Stepwise substitutions in a nanobody against an NAD(P)H-binding protein

The target was an NAD(P)H-binding protein from Gammaproteobacteria, or possibly one domain of it.

Target sequence: MKRVLILGATGQIAQWVALDLGQHADVQQTLLLRNPRKLSGREPANAQVVIGDVLDKKLLRQVMVGQDIVYANLIGEDLDKQARAIIAAMQACGVHRLVFVLSLGADFGAP

Starting nanobody: DVQLVESGGGLVQPGGSLRLSCAASESLSKYPFMAWYRQGPGEQRELVAVIIDGVAAQYADSVKGRFTISRDNAKNMVYLLMSNLRPEDTAVYYCNRLNKRPWGQGTQVTVSS

Co-folded model of the target and the binder:
């Protein structure tokens, strides 16, 4: 059983990842999102939805416990702050695997 | 503002390798993102690789499997190991805090037979 924490689950790319992982019986997902309405009726059977913000340190640590891998779709203005919160929670819970995607909706590489 | 100085560029044949270095004027430990960009002749600057604190990296599709970003916070260094270089990789390479001023002068990489 592989346990996957998905952060930024309301993003379109993260939703595609969650749906793809939902086809795997050996996977258990936790989706941390701020607005559950974007997933209404679309949650994979192997997914637990947790409502909250990645910047909520207590909640982030709670959902991080026992996770094998973190998938983070990082978007918005507070990218550094989000990254620091994620890394701190991973360190506190002994999680060492992170895959991240910067949002495609913004041109993060352009000067 | 942190100053970033790129080095390690040069002329290399296709299929060759180079390691670029980026020296920072202050501690990098407070910057969770570090990145490499490149700018080819007549082109806009594009993101090549991003690293979060040394635990995770993302790469442009054009360099996946060939380039590796790393960082050493104790030495205030960021690296880009480039393998299997192609003429299309010819560019000035810049180290940066994920599109934040100021930009360094960059280091020229030229891949030519």
């Amino acid at each position: 059983m592989k346990r996957v924490l998905i952060l930024g689950a309301t993003g379109q790319i993260a939703q595609w990842v969650a749906l793809d992982l939902g086809q795997h019986a050996d996977v258990q997902q936790t989706l941390l999102l701020r607005n559950p309405r974007k997933l209404s009726g679309r949650e994979p059977a192997n997914a637990q939805v947790v409502i909250g913000d990645v910047l909520d340190k207590k909640l982030l640590r709670q959902v991080m416990v026992g996770q094998d891998i973190v998938y983070a779709n990082l978007i918005g203005e507070d990218l550094d702050k989000q990254a620091r919160a994620i890394i701190a929670a991973m360190q506190a819970c002994g999680v060492h695997r992170l895959v991240f995607v910067l949002s495609l909706g913004a041109d993060f590489g352009a000067p | 503002d942190v100053q970033l100085v790129e080095s390690g560029g040069g002329l290399v044949q296709p299929g060759g390798s180079l390691r670029l270095s980026c020296a920072a004027s202050e501690s990098l430990s407070k910057y969770p993102f570090m990145a490499w960009y490149r700018q080819g002749p007549g082109e806009q600057r594009e993101l090549v690789a991003v690293i979060i604190d040394g635990v995770a990296a993302q790469y442009a599709d054009s360099v996946k499997g060939r380039f590796t970003i790393s960082r050493d916070n104790a030495k205030n260094m960021v690296y880009l190991l480039m393998s299997n270089l192609r003429p299309e990789d010819t560019a000035v390479y810049y180290c940066n805090r994920l599109n934040k001023r100021p930009w360094g002068q960059g280091t020229q990489v030229t891949v030519s037979s």

Every structure and binding outcome described here came from prediction, and none was measured.

The first step made F33Y/N99W in the nanobody (numbered sequentially along its chain). In CDR1, F33 lay against target L74, L79, D80, A83 and L102, while N99 in CDR3 only grazed target F108, A110 and P111. Predicted affinity fell sharply, and the starting design remained the baseline. The variant could not be placed reliably. A hydroxyl may be costly in that largely nonpolar patch, though the bulky tryptophan could also have contributed.

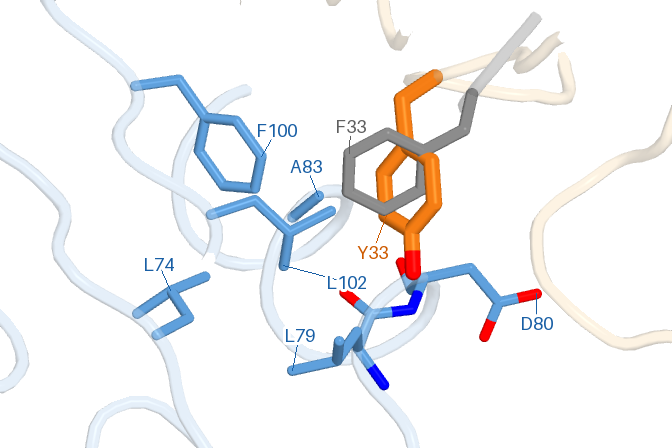
Binder F33Y near target L74, L79, A83 and L102, with the old side chain gray, the new one orange and target residues blue. Each close-up shows one of several predicted models, with close polar atoms joined by dashes; only those that persist from model to model count as bonds in the text.

The second step, F33N/V50P, changed the same phenylalanine along with CDR2 residue V50, which touched target F100 and L102. The calculation strongly disfavored the pair and gave no dependable complex. Asparagine probably could not replace the ring's nonpolar surface, and proline may have distorted the binder's strand.

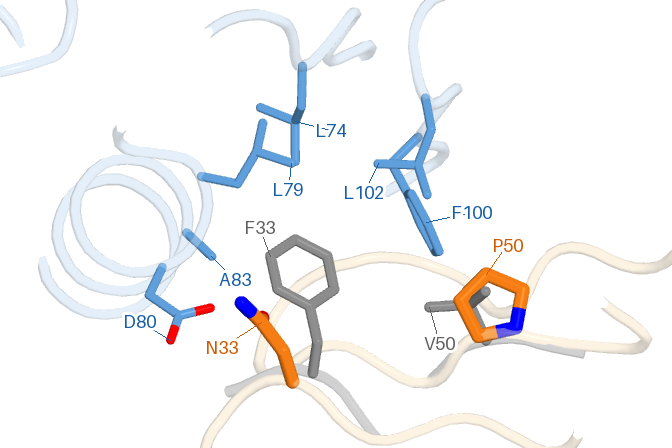
Binder F33N/V50P, laid onto the baseline pose, near target L74, L79, F100 and L102.

Next came A56I/Q58M, both in CDR2. A56 rested on target strand residues L98 and F100, and Q58 touched target F100 and hydrogen-bonded to the backbone of target L102. Predicted affinity dropped steeply, leaving the binding geometry uncertain. Methionine lacks glutamine's hydrogen-bonding amide, and isoleucine may have been too large for the alanine's place.

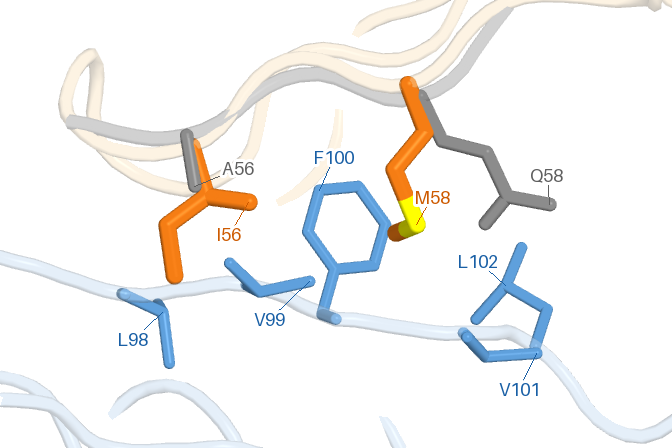
Binder A56I/Q58M, laid onto the baseline pose, along target L98 to L102.

Step four was D53V/A56V. Binder D53, in CDR2, only brushed target I87, while A56 sat on target L98 and F100. This variant was heavily disfavored by the calculation. No trustworthy contacts emerged, but crowding by a branched side chain at position 56 was one possible cause.

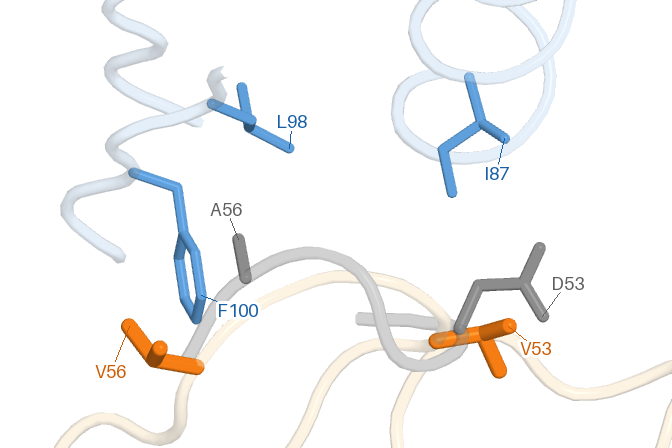
Binder D53V/A56V beside target I87, L98 and F100.

In step five, A56G/N99D removed the binder methyl group that met target L98 and F100 and put a charge where N99 skimmed target F108, A110 and P111. Predicted affinity fell far below the baseline, with no convincing pose. Glycine may have cost packing and loosened CDR2, although this step could not separate the two substitutions.

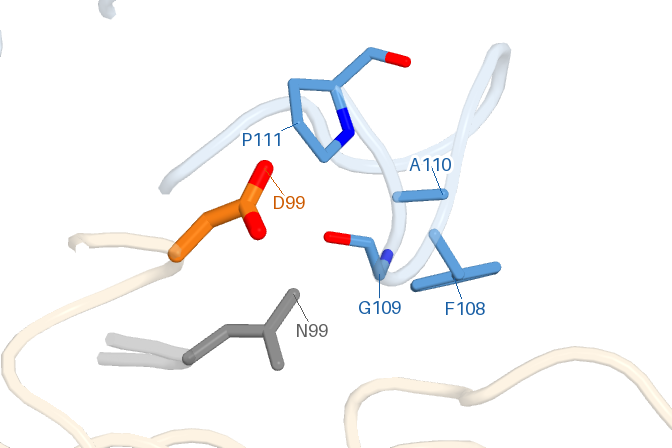
Binder N99D beside target F108, G109, A110 and P111.

Step six introduced Y31F/Q58G. Y31, in CDR1, had no consistent partner, whereas Q58 engaged target F100 and the L102 backbone. The calculation disfavored the result by a wide margin and could not settle on a complex. Losing the glutamine side chain seemed the likelier cause, since it had contacts to lose.

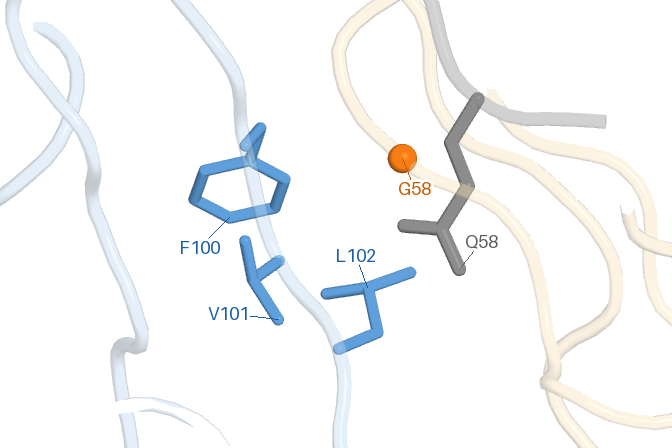
Binder Q58G beside target F100, V101 and L102.

The seventh step, A56T/A57F, enlarged neighboring CDR2 alanines, the first lying on target L98 and F100 and the second just reaching that F100. A large fall in predicted affinity followed. The placement was unreliable, so a lack of room against the target strand was only a guess.

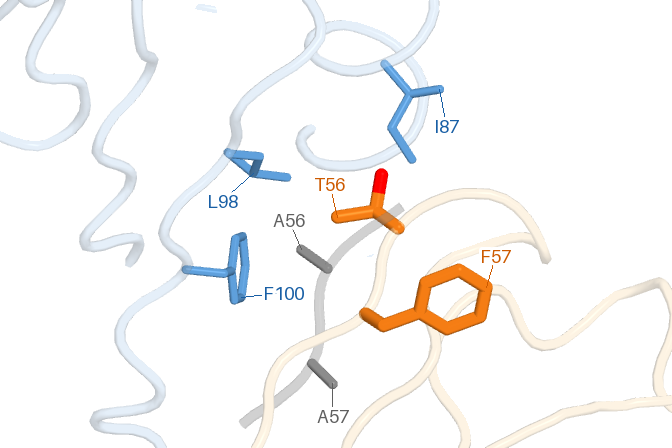
Binder A56T/A57F near target I87, L98 and F100.

Step eight made Y31V/I52S. Binder Y31 had no lasting contact, but I52 in CDR2 bridged target helix residue A83 and strand residue F100. The pair was strongly disfavored by the calculation, which found no credible pose. A small, polar serine would probably leave that nonpolar space unfilled.

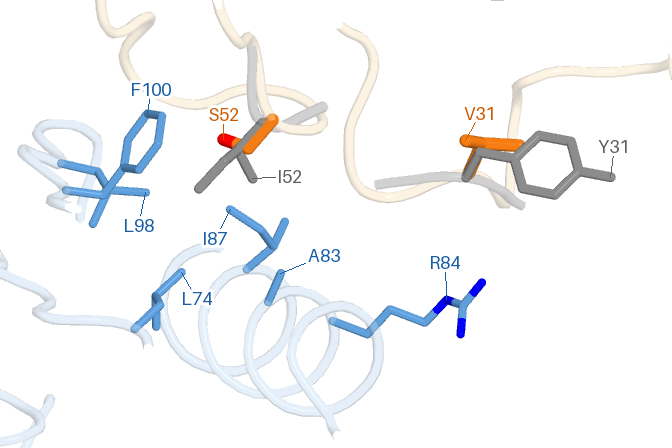
Binder Y31V/I52S, laid onto the baseline pose, near target A83, R84, I87 and F100.

The ninth step, F33L/D53E, replaced the binder ring lying among target L74, L79, D80, A83 and L102 and lengthened the acid near target I87. Predicted affinity fell, though less steeply than in earlier steps, and the starting design was still the baseline. The pose was again uncertain. Leucine may have preserved only part of the ring's packing.

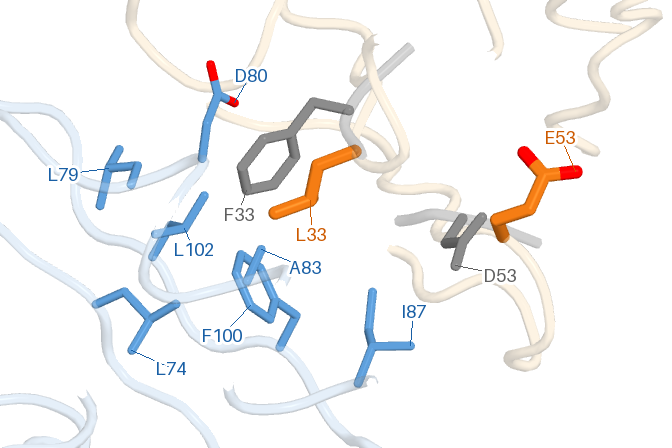
Binder F33L/D53E near target L74, L79, A83, I87 and L102.

Step ten was K30S/Q58N. In CDR1, K30 hydrogen-bonded through its backbone to target R84, while Q58 touched target F100 and bonded to the L102 backbone. Predicted affinity rose, and both substitutions entered the baseline. S30 kept the bond to R84, as a backbone interaction can when the side chain changes. N58 still touched target F100 but now bonded to that residue's backbone, and binder V55 gained contact with target L98. The shorter amide may have seated CDR2 better along the strand, though neither substitution was tested alone.

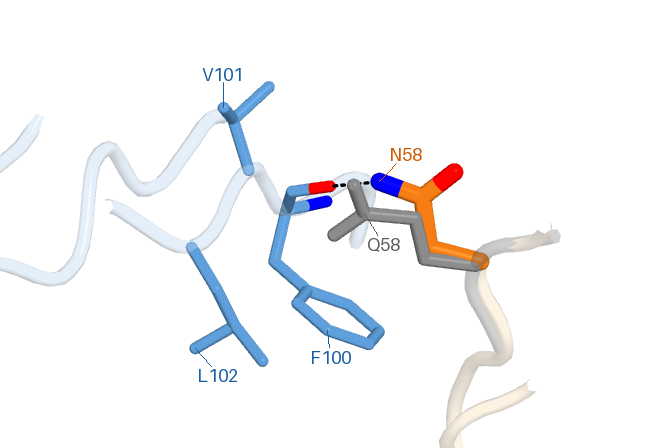
Binder Q58N beside target F100, V101 and L102.

Step eleven applied V50A/A56S to the new baseline, in which V50 met target F100 and L102 and A56 met target L98 and F100. The calculation strongly disfavored it and yielded no reliable arrangement. Both substitutions reduced nonpolar character around target F100, which plausibly explained the loss.

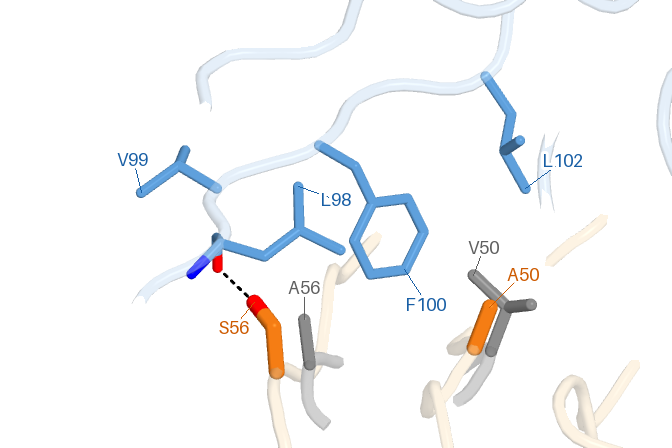
Binder V50A/A56S beside target L98, F100 and L102.

The twelfth step made I52F/V55I. At this point binder I52 lay against target I87 and F100, and V55 against target L98. The calculation favored the pair, and it was carried forward. F52 reached target L74, A83, I86, I87, L98 and F100, and I55 added target M90 while keeping L98. Nearby, binder F33 traded target D80 for F100, binder D53 settled against target I87, and binder V50 lost target L102. Together the larger side chains probably filled the hydrophobic space between helix and strands more completely.

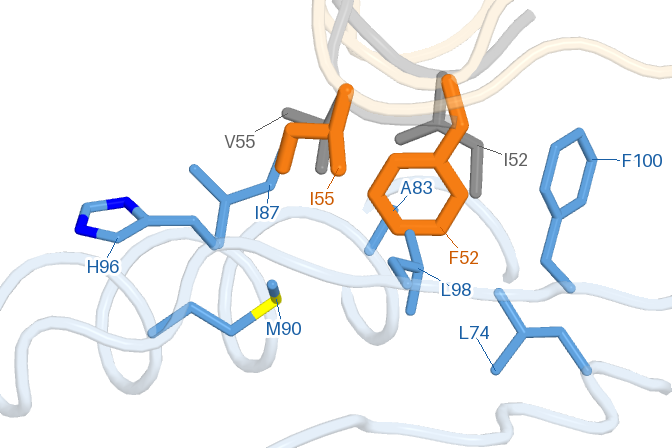
Binder I52F/V55I among target L74, A83, I87, M90, L98 and F100.

Step thirteen tried I55D/N58Y. I55 had been touching target M90 and L98, and N58 both packed against target F100 and bonded to its backbone. Predicted affinity plunged, and no dependable pose remained. A charge beside nonpolar residues and a bulky ring in place of the amide were both plausible causes.

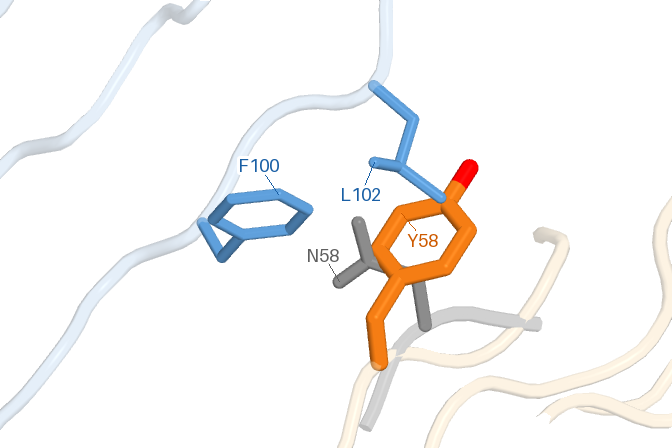
Binder N58Y beside target F100 and L102.

Step fourteen, F52I/N58D, restored isoleucine where F52 spanned target L74, A83, I86, I87, L98 and F100, and put an acid where N58 bonded to the target F100 backbone. The calculation heavily disfavored this combination. I52 reached only target I87 and F100, and D58 touched F100 without the hydrogen bond. Binder F33 lost target F100, although binder V50 regained target L102. Reduced packing and aspartate's inability to donate a side-chain hydrogen bond probably shared the blame.

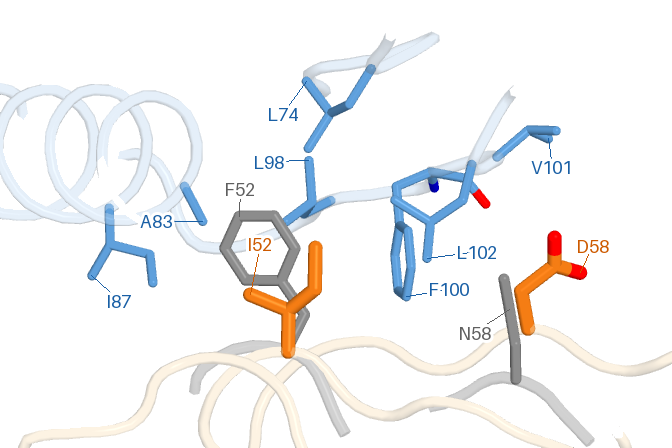
Binder F52I/N58D near target L74, A83, I87, L98 and F100.

In step fifteen, G54N/N99D changed a CDR2 glycine with no stable target contact and the CDR3 asparagine, which by then rested on target F108. Predicted affinity rose, making this the baseline. Neither new residue held a steady contact, so the contacts did not explain the gain. Because N99D was tolerated here, A56G became the likelier culprit in step five, although the backgrounds differed.

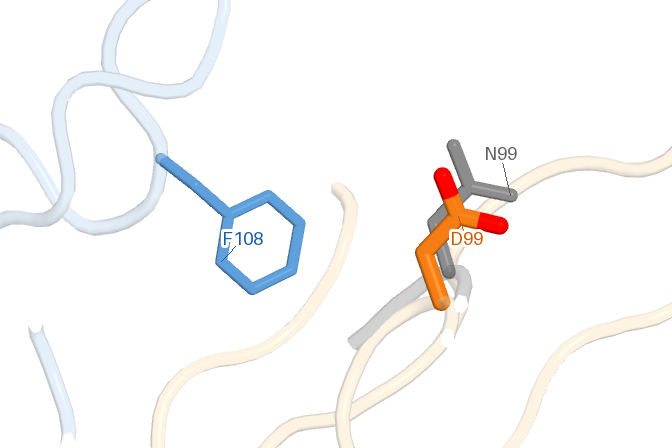
Binder N99D beside target F108.

Step sixteen made F33I/V50F. F33 contacted target L74, L79, A83, F100 and L102, and V50 contacted target F100 and F108. Predicted affinity fell sharply, so the baseline stood. I33 lost target L74 and L102, while F50 touched target F100 and L102. Binder P32 gained target I87, but binder A56 and N58 both stopped packing against target F100. Isoleucine probably underfilled its site, and the new ring at position 50 may have displaced its neighbors.

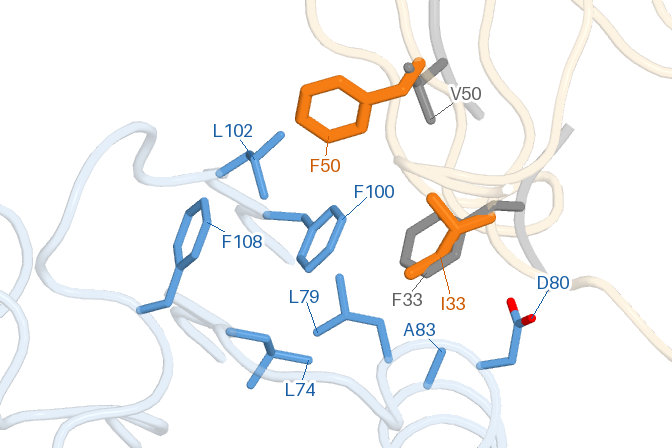
Binder F33I/V50F near target L74, L79, A83, F100, L102 and F108.

The best design overall carried K30S/I52F/G54N/V55I/Q58N/N99D. The calculation favored it greatly over the start and modelled its interface with confidence.

Final nanobody: DVQLVESGGGLVQPGGSLRLSCAASESLSSYPFMAWYRQGPGEQRELVAVIFDNIAANYADSVKGRFTISRDNAKNMVYLLMSNLRPEDTAVYYCNRLDKRPWGQGTQVTVSS

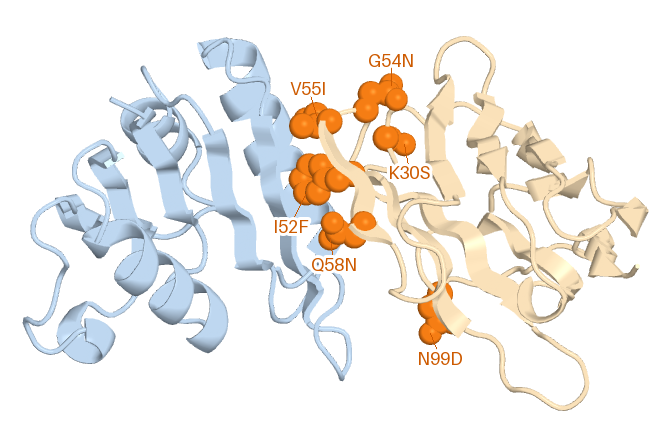
The final complex, with the target pale blue, the binder pale orange and side chains that differ from the start as orange spheres.

Against this target, the predictions favored a mostly hydrophobic CDR1 and CDR2 surface covering the target helix from L79 to M90 and the strand around F100. Phenylalanine was preferred at binder positions 33 and 52, where each ring spanned helix and strand, accompanied by isoleucine at 55 against target M90 and L98. Compact nonpolar residues suited binder positions 50 and 56, and an amide able to bond to the target backbone suited 58, with asparagine in the best design. Around this core, binder S30 and P32 held the helix near target R84, binder D53 met target I87, and binder L47 and L98 met target F108 and L102, respectively.

The predictions disfavored variants that replaced binder F33, V50 or A56, put a small polar residue at 52 or a charge at 55, or removed the amide at 58. Since every substitution was made in a pair, these preferences for individual positions remained inferences.